How does an antibody grip a surface that is acidic in one place, oily in the next, and edged with backbone groups that need hydrogen-bond partners? This site, on an IS110-like transposase N-terminal domain-containing protein from Actinomycetes, poses that problem. Every structure and binding change here comes from a computational model judging predicted interfaces, not from measurement.

Target: MDVVHPRCAGIDCSKKDAKVCVRIQGHGRRGASSTVTTWGAMTSQILALREHLIAQKVTCVVIESTSDYWKPFYYLLDDELNMMLINASRVRNVPGRKTDVSDAAWLADLGAHGLVTASLVPPPPIRVGGK

Starting antibody Fv: VH: QVQLQESGPGLVKPSQTLSLTCSFSGFSLSTTQFRVGWIRQPSGKGLEWLAHINWIDHKRYNPSLKSRLTISKDTSKNQVSLKITSVTAADTAVYFCAHSPRWINGYTYWGQGTLVTVSS VL: DIQMTQSTSSLSASVGDRVTITCRASQSISGFLNWYQQKPGKAVKLLIYLADFLASGVPSRFSGSGSGTDYTLTISSLQQEDFATYFCQQSRSHPRTFGQGTKLEIK

Backbone model:
């Protein structure tokens, strides 16, 4: 399986924060390294995350659409980074994904190997609930 | 195959509004997380980035022209448009549209360009 | 705005030559630099993205390098089809900005 994005990030959002995995493919036959960090959902924290991902030279950022929690991250990160929004229903039946850390690393792995397709381009109608 | 085609008026008089359209084939704006930009090049000069729009209607403009620029999308027609108000001779250029796919940080697909001349 | 400077506006070279084109940013762009090739009557072509990644379908004689503010495009053995104008462009911040271009001409 070929690596398409040797420097890729996965973002698993929850209500208060996001788990972010930066996955970096090793040289030669070395495996990939993955580092998971936690970032708050306030604007200042998301902008700090943006600078972090830029410094890591990430070519792809994968984020999941299961909830509305992804939207503040997508909007603020999309300025400078190549964001890939995925449909969680395509990946919902994959076994072993029970923790936020596992989900972020798994999203980064899918992005690195080009195993996800961002297929939806108008999002569903916005429901009024927390603005 | 992804292809982009610019369409413009060819000739525009000073003080009028320049309207440009980019049409896409090989992908659909309604099903793609696109980012499309407009770039211009005056004769014998360098490239100047004007604006971009993405699939969630997030827009950015070059500050040097910001008050004169409007970018928009029409996903049902598979088109992105740019308007430049109050044109002068300085707006004479070849205008390009270009697509930055979500996995590459660069404009991968460009149109051939359309010449716009601002002249009385 | 981040200004991009290509200090050389034109270069003359022969087929088979090794050619280096430079680009400097007014502040660090952390490797967020693209290189483009432009020929008259042709669509602009992306050559290099993120300073040193080769775009799909681009010959391996093209390579990019650099960090911080200083970046380089190298053509290891110039071919007839490589005579063109080359632009750098930063993608670190908005607005996106291009260098003035370097025209590569037949010697």
């Amino acid at each position: 399986m070929d690596v398409v994005h040797p420097r890729c990030a996965g973002i698993d959002c929850s209500k208060k924060d996001a788990k972010v995995c930066v996955r970096i493919q090793g040289h030669g036959r070395r495996g990939a390294s993955s580092t998971v960090t936690t970032w708050g959902a306030m604007t200042s924290q998301i902008l700090a995350l943006r600078e972090h991902l830029i410094a890591q030279k990430v070519t792809c950022v994968v984020i999941e659409s299961t909830s509305d929690y992804w939207k503040p991250f997508y909007y603020l990160l999309d300025d400078e980074l190549n964001m890939m929004l995925i449909n969680a229903s395509r990946v919902r039946n994959v076994p072993g994904r029970k923790t936020d850390v596992s989900d972020a690393a798994w999203l980064a792995d899918l992005g690195a190997h080009g195993l996800v397709t961002a297929s939806l381009v108008p999002p569903p109608p916005i429901r009024v609930g927390g603005k | 195959q992804v292809q982009l085609q610019e369409s413009g008026p060819g000739l525009v008089k000073p003080s009028q509004t320049l309207s440009l359209t980019c049409s896409f084939s090989g992908f659909s704006l309604s099903t793609t997380q696109f980012r499309v930009g407009w770039i211009r090049q005056p004769s014998g000069k360098g490239l100047e980035w004007l604006a971009h729009i993405n699939w969630i209607d997030h827009k950015r403009y070059n500050p040097s022209l910001k008050s004169r620029l409007t970018i928009s999308k029409d996903t049902s027609k598979n088109q992105v448009s740019l308007k430049i108000t109050s044109v002068t001779a300085a707006d004479t250029a070849v205008y390009f549209c270009a697509h930055s796919p979500r996995w590459i940080n660069g404009y991968t697909y460009w149109g051939q360009g359309t010449l716009v001349t601002v002249s009385s | 705005d981040i200004q991009m400077t290509q200090s050389t506006s034109s270069l003359s070279a022969s087929v088979g030559d090794r050619v280096t084109i430079t680009c400097r940013a007014s502040q660090s762009i952390s490797g967020f630099l693209n290189w483009y090739q432009q020929k008259p009557g042709k669509a602009v072509k992306l050559l290099i993205y993120l300073a040193d990644f080769l775009a799909s379908g681009v010959p391996s004689r093209f390579s990019g390098s650099g960090s911080g503010t200083d970046y380089t495009l190298t053509i290891s053995s110039l071919q007839q089809e490589d005579f063109a104008t080359y632009f750098c462009q930063q993608s670190r911040s908005h607005p996106r900005t291009f260098g003035q271009g370097t025209k590569l001409e037949i010697k």

HC and LC mark the binder's heavy and light chains, each numbered sequentially. Every design is built on the best so far, called the template, and compared with it.

## Design 1: HC 103

Q: Is HC Trp103→Phe affinity-enhancing, affinity-reducing or affinity-neutral?

A: Affinity-reducing, the model predicts. The tryptophan only grazes target His5 and Asn82, and the phenylalanine variant cannot be placed reliably, so contacts leave the loss unexplained. The template stands.

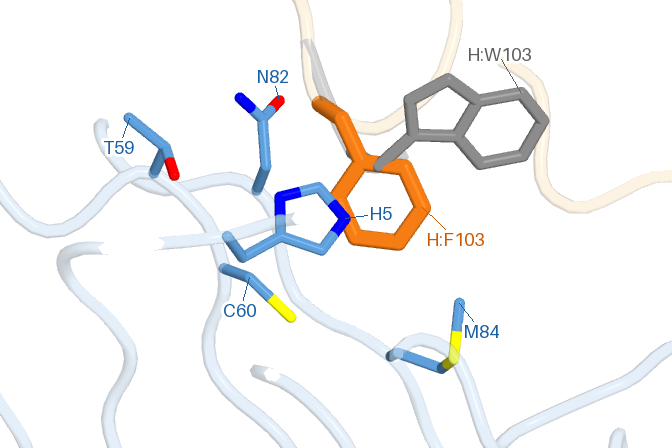
HC Trp103→Phe, with the old side chain gray, the new one orange, and target residues including His5, Asn82 and Met84 blue. Throughout, dashed lines are the polar contacts of just the one model drawn; some don't hold up in repeat predictions, and the text doesn't count them.

## Design 2: HC 29

Q: Would HC Leu29→Gln be worth keeping?

A: No, predicted binding declines sharply. The leucine has no lasting target contact, and the variant's position is uncertain. Leucine may support the loop from within, a job that polar glutamine would do poorly.

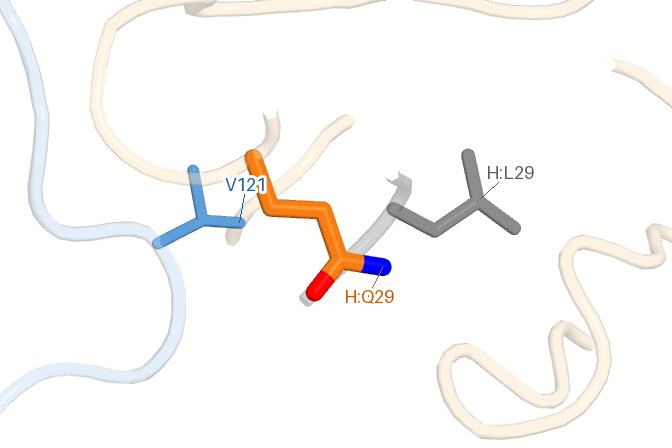
HC Leu29→Gln, overlaid on the template's pose, with target Val121.

## Design 3: HC 102

Q: With HC Arg102→Pro, is binding tightened or loosened?

A: Tightened, by the look of the model. Arginine rests against target Met84, whereas proline just brushes Asn82 and Met83. Target Asp78 gains a hydrogen bond from HC His58 but loses its salt bridge to HC Arg35. Those trades do not obviously explain the gain; perhaps proline stiffens the loop in a useful shape. This becomes the template.

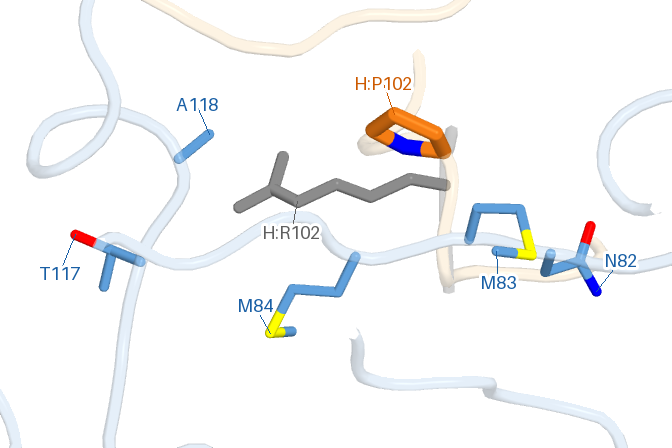
HC Arg102→Pro beside target Asn82, Met83 and Met84.

## Design 4: LC 96

Q: Would you expect LC Arg96→Glu to destabilise the complex?

A: Yes, the predicted destabilisation is large, leaving no dependable arrangement. The arginine lacks a consistent contact in this template, although it hydrogen-bonds to the target's Asp79 backbone in the starting design. That acidic neighbourhood plausibly repels glutamate, and arginine stays.

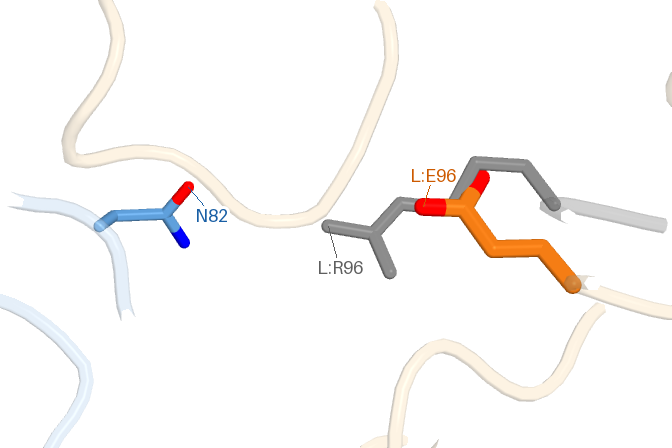
LC Arg96→Glu with target Asn82.

## Design 5: HC 54

Q: True or false: the HC Asn54→Ile variant binds less tightly than the template?

A: True, far less tightly in the prediction. Asparagine hydrogen-bonds to target Asp78, which isoleucine's side chain cannot do. Losing that polar partner is a likely cause, though the variant's own contacts are unresolved.

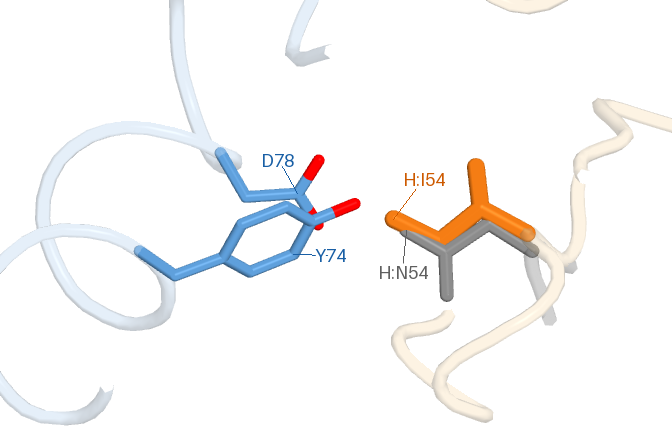
HC Asn54→Ile, overlaid on the template's pose, with target Tyr74 and Asp78.

## Design 6: HC 33

Q: How would you categorise HC Gln33→Phe: enhancing, reducing or neutral?

A: Strongly reducing, for computed affinity. Glutamine hydrogen-bonds to the backbone of target Leu85, and with phenylalanine the model settles on no clear fit. This strand presumably needs a partner that an aromatic ring cannot replace.

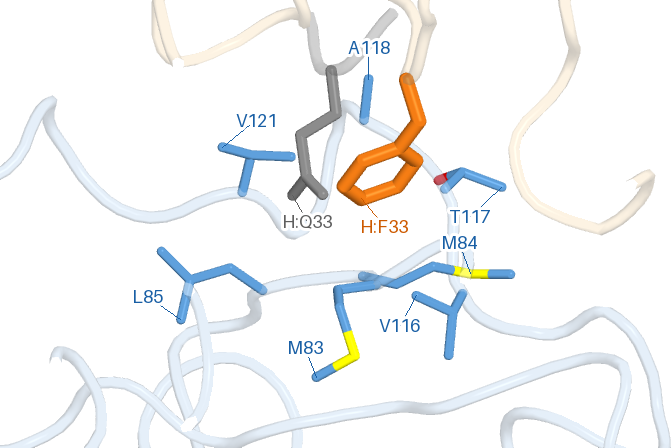
HC Gln33→Phe near target Met84, Leu85 and Ala118.

## Design 7: HC 103

Q: On the present template, would HC Trp103→Phe be worth adopting?

A: Yes, predicted binding improves greatly. Tryptophan lies against target Met84 and Ala118. The smaller phenylalanine nestles among Cys60, Val62 and Met84, and its backbone hydrogen-bonds to that of target Asn82. The backbone of HC Pro101 also bonds to Asn82, and HC Arg35 regains its salt bridge with target Asp78.

Only HC Pro102 distinguishes this from design 1, so proline probably shapes the loop to let the ring reach this hydrophobic pocket. The template now carries both replacements.

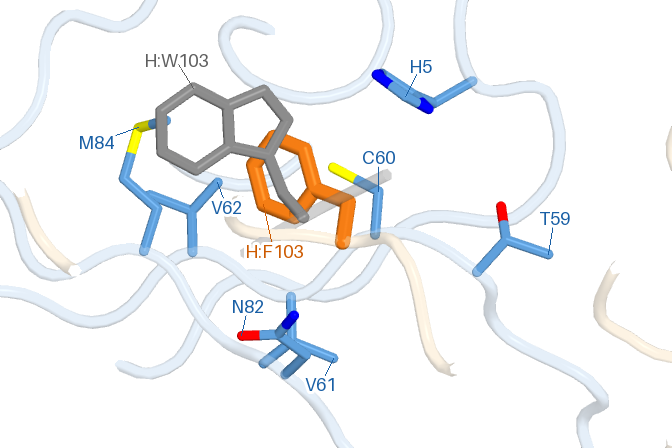
HC Trp103→Phe among target Cys60, Val62, Asn82 and Met84.

## Design 8: HC 60

Q: Does HC Arg60→Lys tighten or loosen binding?

A: Seemingly neither, in the model. Both side chains touch target Asp79 and form a salt bridge with it, suggesting that either positive charge serves. LC His94 loses its hydrogen bond to that aspartate at no evident cost. The template keeps arginine.

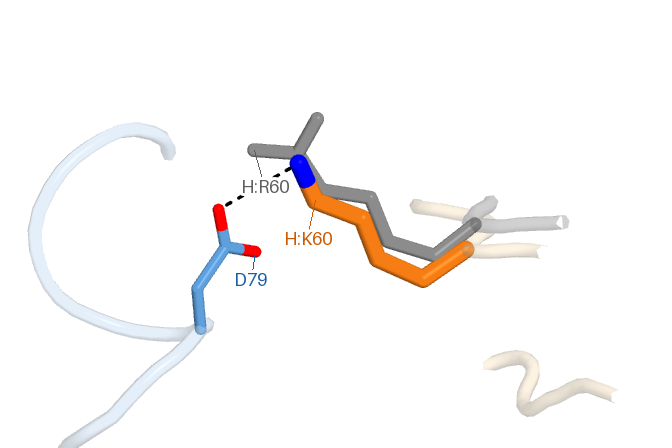
HC Arg60→Lys beside target Asp79.

## Design 9: HC 33 and 102

Q: Should HC Gln33→Phe + HC Pro102→Ile destabilise the complex?

A: Yes, severe destabilisation is predicted. In the template, glutamine bonds to the backbone of target Leu85 and Ser119, while proline sits against Met84. The variant has no trustworthy placement. Design 6 makes phenylalanine a suspect, but isoleucine's share cannot be separated.

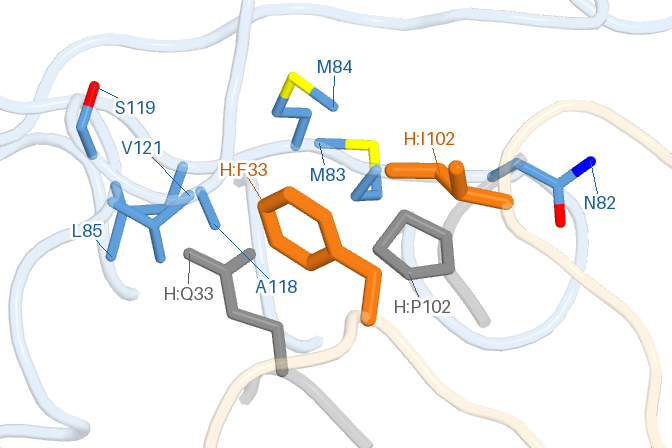
HC Gln33→Phe + HC Pro102→Ile with target Met84, Leu85 and Ser119.

## Design 10: HC 58 and 100

Q: Does HC His58→Ile + HC Ser100→Gln enhance affinity, reduce it or leave it alone?

A: The pair is predicted to be neutral. Isoleucine gives up histidine's hydrogen bond to target Asp78, keeps contact with Tyr75 and adds Tyr74, possibly an even trade. Serine and glutamine both merely skim target Asn82. Neither replacement is kept.

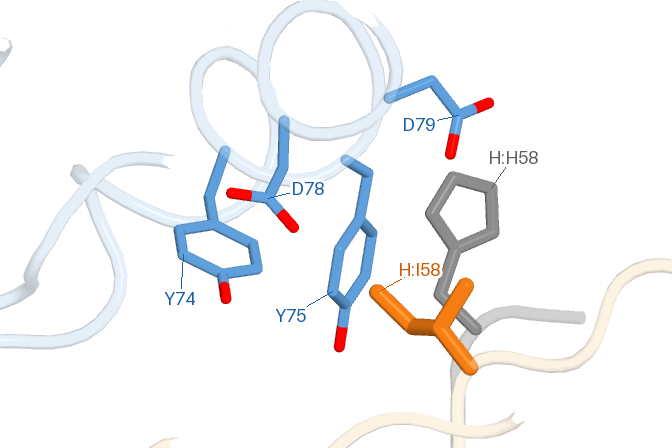
HC His58→Ile near target Tyr74, Tyr75 and Asp78.

## Design 11: LC 32 and 94

Q: Is LC Phe32→Leu + LC His94→Thr worth keeping?

A: Yes, modelled binding improves. Leucine preserves phenylalanine's contacts with target Ile54 and Glu80, while threonine loses histidine's hydrogen bond to Asp79 and hardly reaches it. Elsewhere, HC Asn54 gains a hydrogen bond to target Tyr74, and HC Asn105 settles against Glu80. The interface may sit more comfortably, but neither replacement can claim the credit alone. Both join the template.

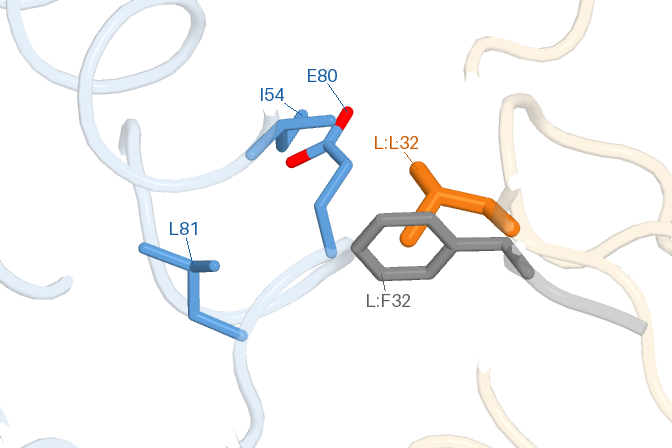
LC Phe32→Leu beside target Ile54, Glu80 and Leu81.

## Design 12: HC 103

Q: With HC Phe103→Tyr, is binding tighter or looser?

A: Much looser, by the model's account. Tyrosine still touches target His5 and Met84, but loses Cys60, Val62 and the backbone bond to Asn82. Its added hydroxyl is probably too polar or bulky for the pocket. Phenylalanine stays.

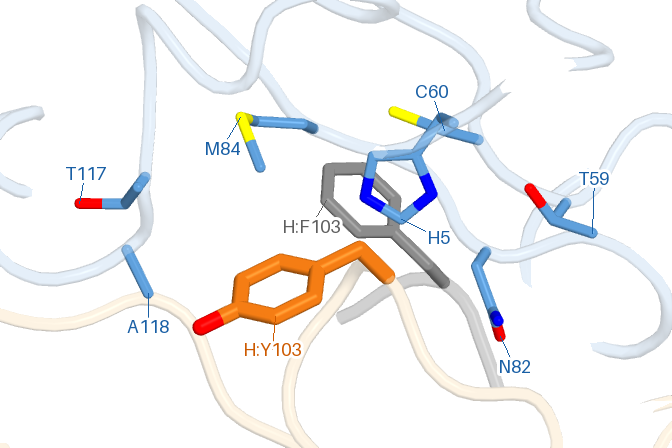
HC Phe103→Tyr with target His5, Cys60, Asn82 and Met84.

## Design 13: HC 105

Q: Would you expect HC Asn105→Thr to destabilise the complex?

A: No, computed stability stays about the same. Asparagine hydrogen-bonds to the backbone of target Asp79 and Glu80, whereas threonine scarcely meets Glu80. Those bonds may offer little advantage over bonds to water. The template is unchanged.

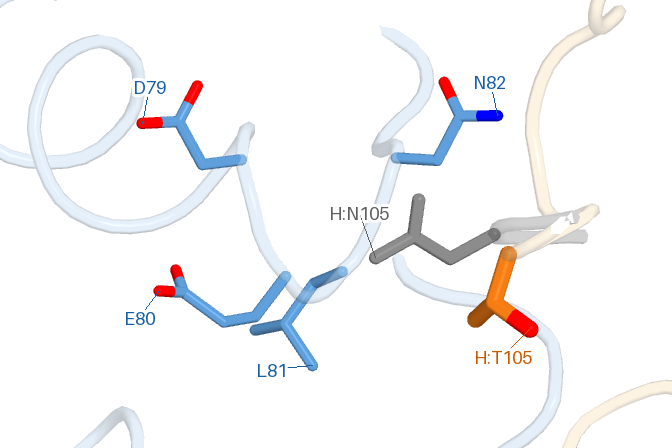
HC Asn105→Thr near target Asp79 and Glu80.

## Design 14: HC 33 and 103

Q: True or false: HC Gln33→Arg + HC Phe103→Gly binds less tightly than the template?

A: True, by a wide predicted margin, and no convincing complex emerges. Arginine may disrupt glutamine's bonds to target Leu85 and Ser119, while glycine removes the ring lying against Cys60, Val62 and Met84. Either or both could be responsible.

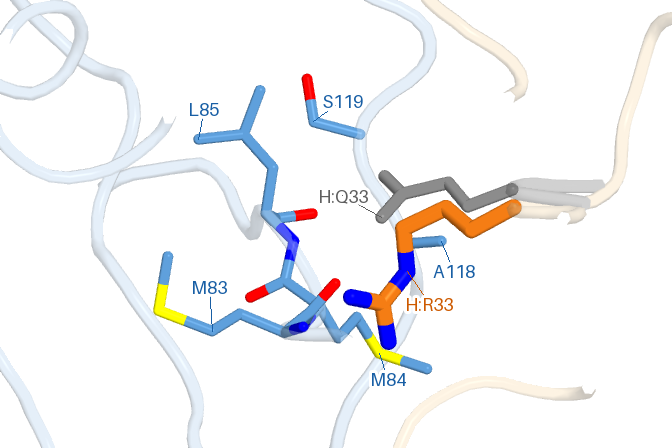
HC Gln33→Arg, overlaid on the template's pose, with target Leu85, Ala118 and Ser119.

## What this target asks of a binder

Design 11 ranks highest, far above the start in predicted binding. It carries HC Arg102→Pro + HC Trp103→Phe + LC Phe32→Leu + LC His94→Thr.

Its sequence: VH: QVQLQESGPGLVKPSQTLSLTCSFSGFSLSTTQFRVGWIRQPSGKGLEWLAHINWIDHKRYNPSLKSRLTISKDTSKNQVSLKITSVTAADTAVYFCAHSPPFINGYTYWGQGTLVTVSS VL: DIQMTQSTSSLSASVGDRVTITCRASQSISGLLNWYQQKPGKAVKLLIYLADFLASGVPSRFSGSGSGTDYTLTISSLQQEDFATYFCQQSRSTPRTFGQGTKLEIK

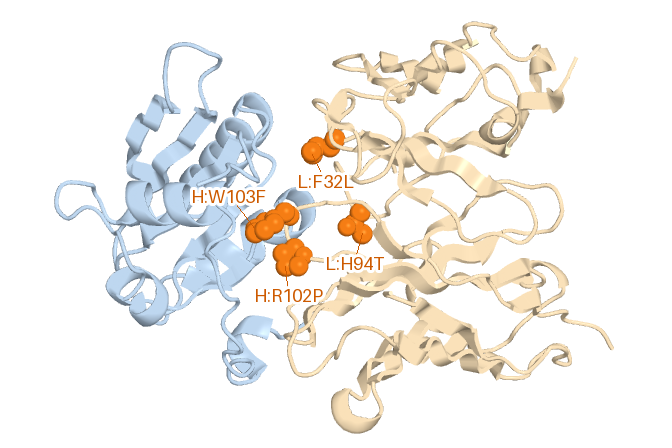
The whole complex, with the target pale blue, the binder pale orange, and side chains that differ from the start as orange spheres.

The predictions favor phenylalanine at HC 103, against target Cys60, Val62 and Met84, with proline just before it. They favor hydrogen-bonding amides at HC 33, for the target's Leu85 and Ser119 backbone, and at HC 54, near target Tyr74 and Asp78. Positive side chains at HC 35, HC 60 and LC 96 face the acidic patch. LC Leu32 and Thr94 help when introduced together, while HC 58, 60, 100 and 105 tolerate the replacements tried.

They disfavor tyrosine at HC 103, phenylalanine at HC 33, isoleucine at HC 54 and a negative charge at LC 96. They also favor keeping HC 29 hydrophobic, even though it has no steady hold on the target.